Biochemist: The target is a protein adenylyltransferase from Microbacteriaceae, possibly a single domain of it.

Its sequence: MSVDDKYTYPGSGGVLINAAGIRDHAQLDEAMNDVASVVLAKIYTEPAPERLDLEYLRGIHVRMFGDLLPGIAGRIRDVDVQATGTGIPYCRPDFIEVNLDTLFRKLEREDYLTGLDPDTFTERLADRWGELSAIHPWRDGNTRSQSMFVAALAQRAGHPIDWASVDVDELRHHRLQAVVAPTAPSPCTSERT

The starting design, a 63-residue minibinder: MKKEELERIKKEFKERLKEFAKENPQFSPEEIEMMENIYMVLVLNFGYYGIDKFLEIMKELLS

Where does it sit?

Structural biologist: On a mostly helical surface that includes the target's N33 to T45, R144, S147 and W163 to R175. The binder's second helix makes most of the contacts, flanked by its first and third. The structures and the changes in binding all come from computation, not measurement.

Biochemist: Each trial edits the template, the best binder so far. What does M34F+L44H+M58L do?

Structural biologist: It is predicted to impair binding. In the template, M34 touches target Y44 and T45, L44 meets target W163, V166 and V168, and M58 meets target A41. The variant cannot be placed reliably. Polar histidine may suit that hydrophobic patch poorly, but the edits cannot be separated.

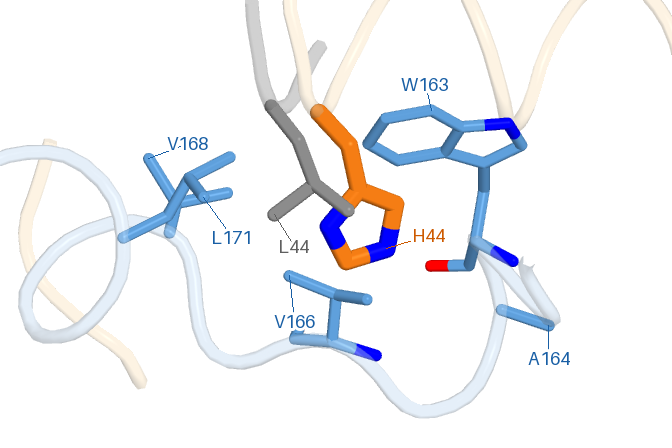
L44H near target W163, V166 and V168, with the old side chain gray, the new one orange and target residues blue. In every panel, a dashed line is a polar contact in that particular model; the text counts only contacts that most of the models share.

Biochemist: And I38V, in the second helix?

Structural biologist: Predicted binding is essentially unchanged. Valine still reaches target L40 and Y44, so isoleucine's extra carbon seems dispensable. The template keeps I38.

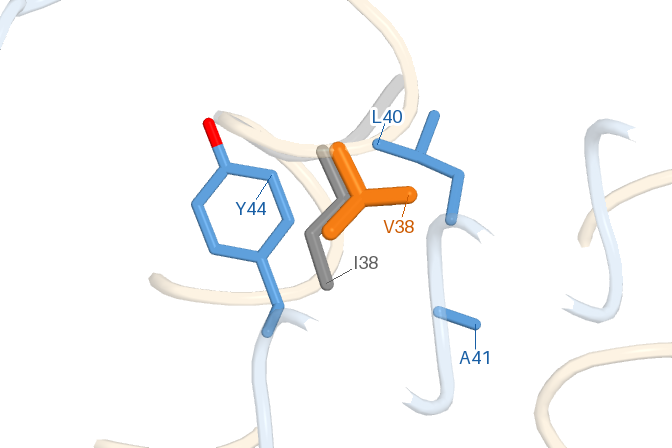
I38V with target L40, A41 and Y44.

Biochemist: What about L61V, in the third helix?

Structural biologist: This edit is predicted to improve binding. Leucine lies against target A41 and K42, valine against target V38 and A41. The binder's N45 also gains a hydrogen bond to target S147, so the shorter side chain may let the binder settle differently. V61 enters the template.

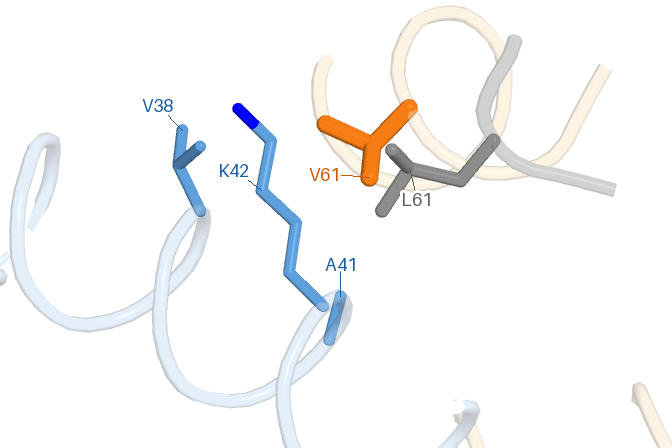
L61V with target V38, A41 and K42.

Biochemist: How does K3N+Y49N+I57F fare?

Structural biologist: Predicted binding is much weaker. In the template, K3 touches target D169, Y49 hydrogen-bonds to target D34, and I57 rests against target D34 and V38. All are altered at once and no dependable placement emerges, so the cause stays open.

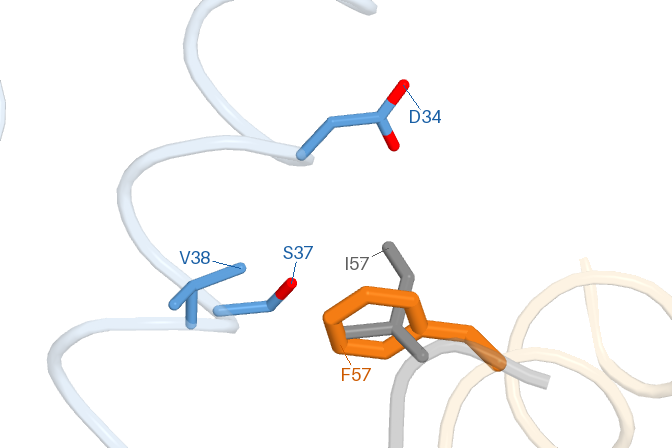
I57F with target D34, S37 and V38.

Biochemist: And I57L alone?

Structural biologist: It is predicted to be deleterious. Leucine keeps the contact with target D34 but loses target V38. The two side chains are the same size, so isoleucine's branching probably fits better.

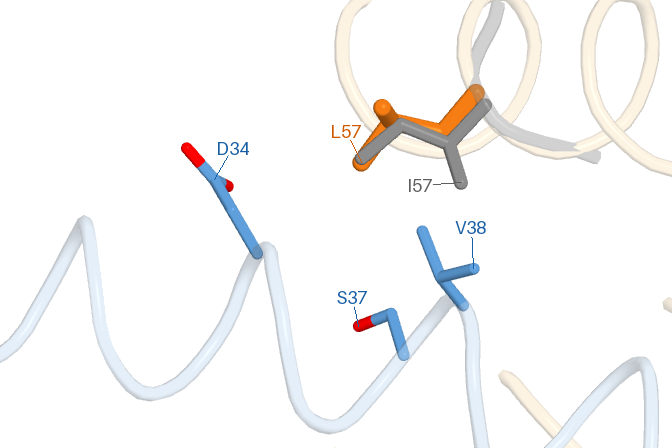
I57L with target D34, S37 and V38.

Biochemist: What happens with K10M, in the first helix?

Structural biologist: The edit is predicted to be neutral. Lysine only grazes target A164 and V166 in this template, and methionine makes no lasting contact, so little seems at stake.

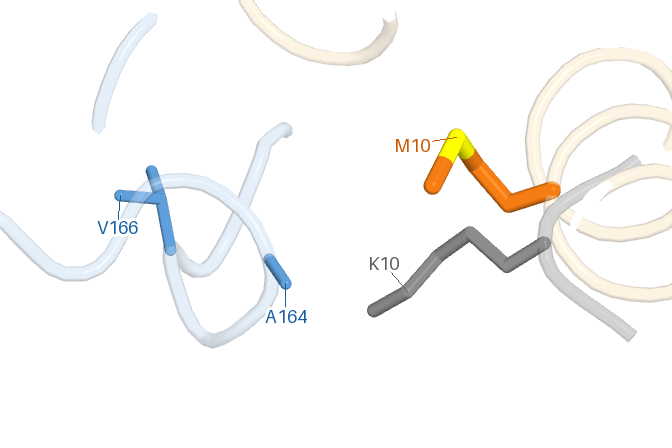
K10M with target A164 and V166.

Biochemist: And L62M, near the binder's C-terminus?

Structural biologist: Predicted binding is reduced. Leucine brushes target A41 and T45, methionine only T45. The binder's N45 also loses its hydrogen bond to target S147, but such small changes hardly explain the result.

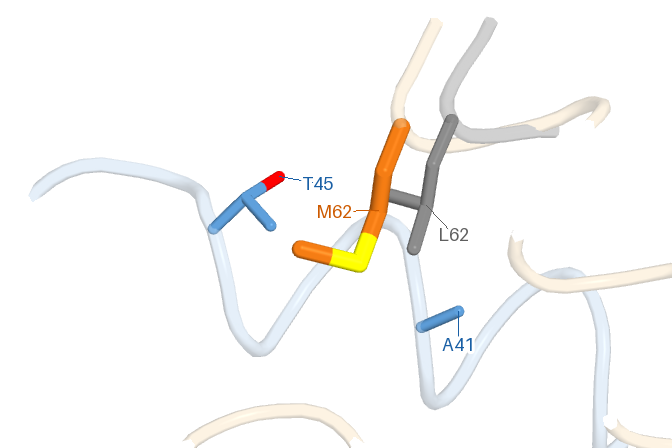
L62M with target A41 and T45.

Biochemist: What of L44I+K53L+V61S?

Structural biologist: Together they are predicted to impair binding severely. The variant's position is uncertain, but leucine cannot form K53's salt bridges to target E30 and D34. Serine offers target V38 and A41 less nonpolar surface, and isoleucine reshapes the side chain facing target W163, V166 and V168. Any of these could contribute.

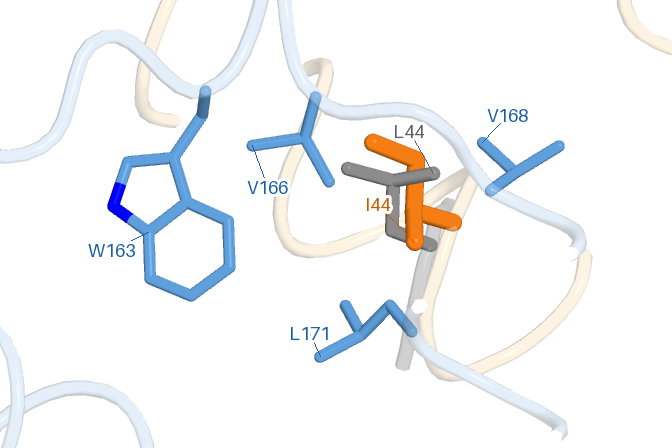
L44I with target W163, V166, V168 and L171.

Biochemist: Does F46W, in the second helix, make a difference?

Structural biologist: Predicted binding stays about the same. Phenylalanine touches target N33, T143 and R144. Tryptophan reaches target A36, S37, L40, M64 and R144 and hydrogen-bonds to target S147, while the binder's N45 loses its own bond to that serine. Gains and losses may cancel, and F46 stays.

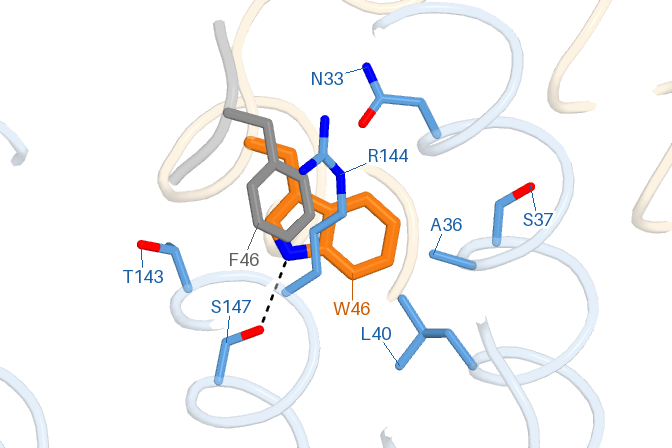
F46W with target A36, S37, L40, R144 and S147.

Biochemist: And next door, N45Q?

Structural biologist: That is predicted to be neutral. The longer amide keeps target T143 and the hydrogen bond to target S147, trading a bond to target R175 for contact with target L171.

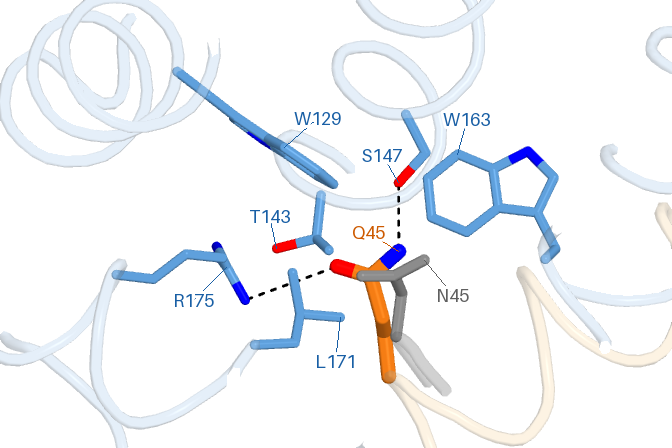
N45Q with target T143, S147, L171 and R175.

Biochemist: What does E36N do?

Structural biologist: Predicted binding is weaker. Glutamate lies against target A164, which the shorter asparagine scarcely reaches, and the binder's N37 loses contact with target W163. Asparagine's poorer fit to a helix may also matter.

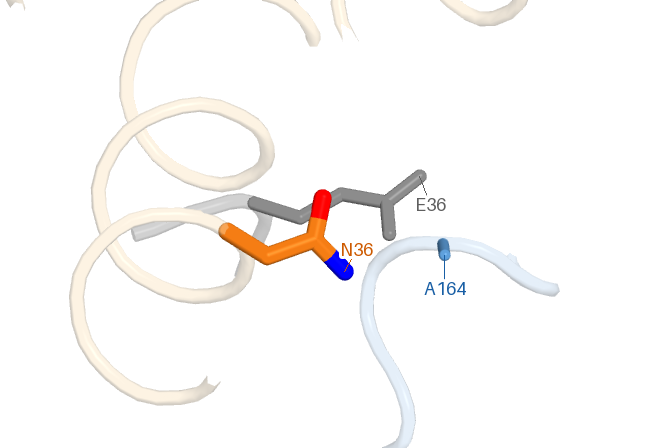
E36N with target A164.

Biochemist: And L62R?

Structural biologist: It is predicted to impair binding. Arginine gives up leucine's light contacts with target A41 and T45, and the binder's N45 again loses its bond to target S147. Since methionine also fares worse, leucine may help position the third helix.

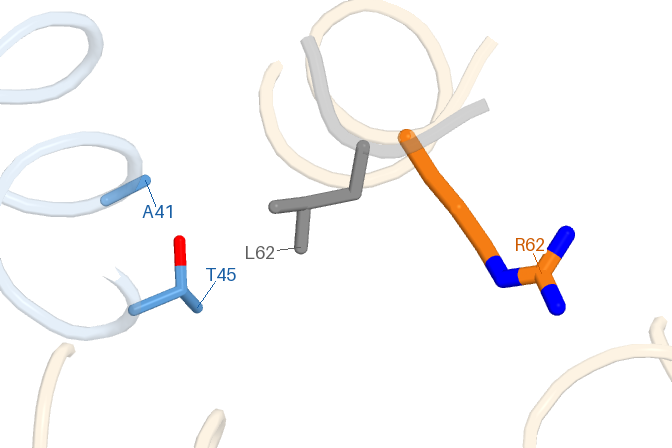
L62R with target A41 and T45.

Biochemist: How about K3G+L6P+L62E?

Structural biologist: Predicted binding is sharply reduced. Glycine loses K3's contact with target D169, glutamate has no persistent partner, and proline still touches target V168, as L6 does. Glycine and proline both tend to destabilize helices, so the first helix may suffer, though no edit is isolated.

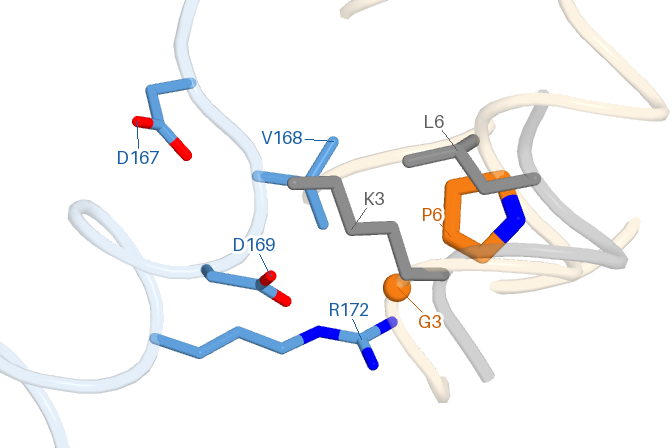
K3G+L6P with target D167, V168, D169 and R172.

Biochemist: What comes of V41I+N45L+F46W, all in the second helix?

Structural biologist: Predicted binding is much stronger, and all three join the template. Isoleucine adds target L40 and Y44 to valine's contact with target W163. Leucine gives up asparagine's hydrogen bonds to target S147 and R175, and lies against target W129, S147 and W163. Tryptophan again reaches target L40 and M64 and bonds to target S147. F46W alone is predicted to be neutral, so the gain presumably needs one or both of the other edits, perhaps through greater hydrophobic burial.

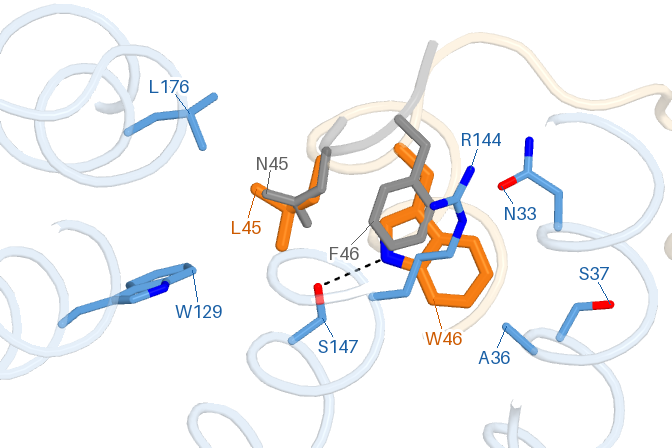
F46W+N45L with target N33, A36, S37, W129, R144 and S147.

Biochemist: On that template, what about L45Y?

Structural biologist: This one is predicted to be deleterious. Tyrosine keeps target W129 and W163 but exchanges target S147 for R175. Its large, rigid ring may fit less well than leucine.

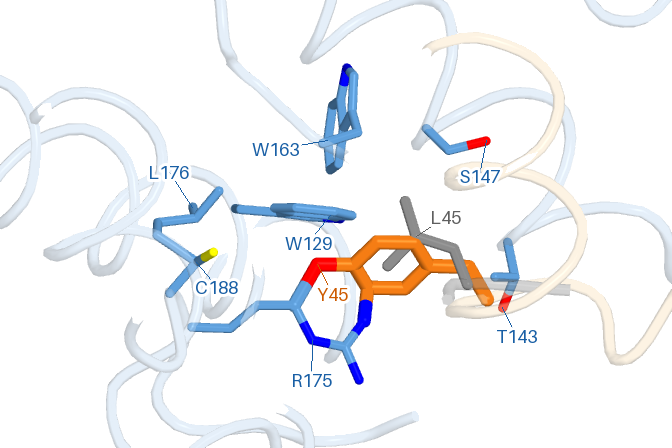
L45Y with target W129, S147, W163 and R175.

Biochemist: And M1L+L44F+I57N?

Structural biologist: Predicted binding is reduced. The backbone hydrogen bond from the binder's first residue to target R172 disappears, and position 44 shifts from target V166 to L171. Asparagine still meets target V38, but offers a polar group to a nonpolar partner. Their separate effects are unknown.

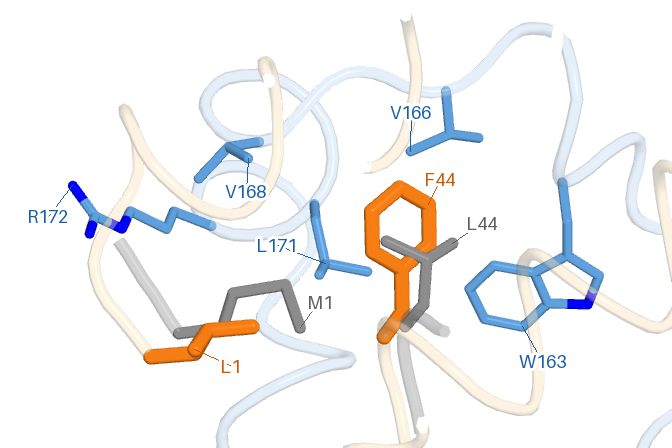
L44F+M1L with target W163, V166, V168, L171 and R172.

Biochemist: What does V61W do?

Structural biologist: It is predicted to impair binding greatly. Valine now touches target V38, A41 and K42, whereas tryptophan keeps only K42. Together with L61V, this suggests limited room against the target's helix.

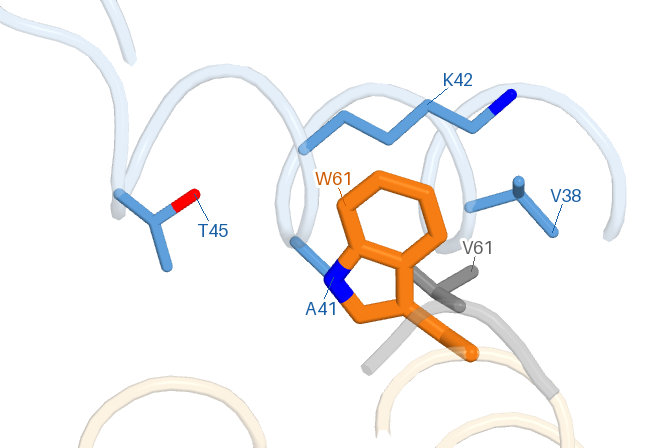
V61W with target V38, A41, K42 and T45.

Biochemist: And I41H?

Structural biologist: Predicted binding is improved. Histidine keeps isoleucine's contacts with target L40, Y44 and W163, and adds hydrogen bonds to target Y44, S147 and W163. Its ring apparently fills the space while satisfying polar groups that a hydrocarbon cannot. H41 is carried forward.

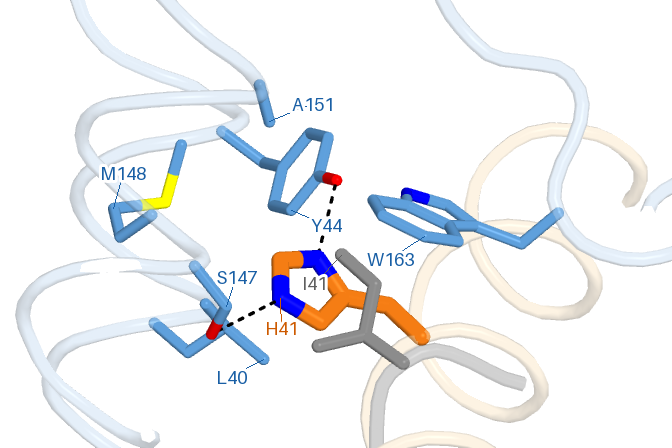
I41H with target L40, Y44, S147 and W163.

Biochemist: Which design is best overall?

Structural biologist: That one, carrying V41H+N45L+F46W+L61V relative to the start. Its predicted binding is far stronger, and its interface is modelled with confidence.

Its sequence: MKKEELERIKKEFKERLKEFAKENPQFSPEEIEMMENIYMHLVLLWGYYGIDKFLEIMKEVLS

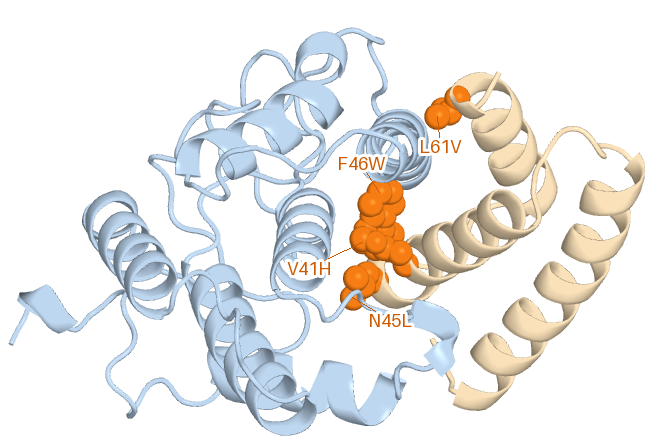
The final complex, with the target pale blue, the binder pale orange and side chains that differ from the start as orange spheres.

Biochemist: So what does this target want from a binder?

Structural biologist: The predictions favor a largely hydrophobic second helix with well-placed polar groups. Position 41 suits histidine, bonded to target Y44, S147 and W163. Leucine at 45, against target W129 and W163, and tryptophan at 46, reaching target L40 and M64, are supported as part of a combination. Position 38 accepts isoleucine or valine, and L44 covers target W163, V166 and V168.

In the third helix they favor isoleucine at 57, compact valine at 61 and leucine at 62. At the edges, K3 pairs with target D167 and D169, K53 with target E30 and D34, and Y49 bonds to target D34, though none of these three is edited alone.

They disfavor tyrosine at 45, tryptophan at 61, asparagine at 36, leucine at 57, and methionine or arginine at 62. Glycine and proline in the first helix are also suspect, on evidence from combined edits only.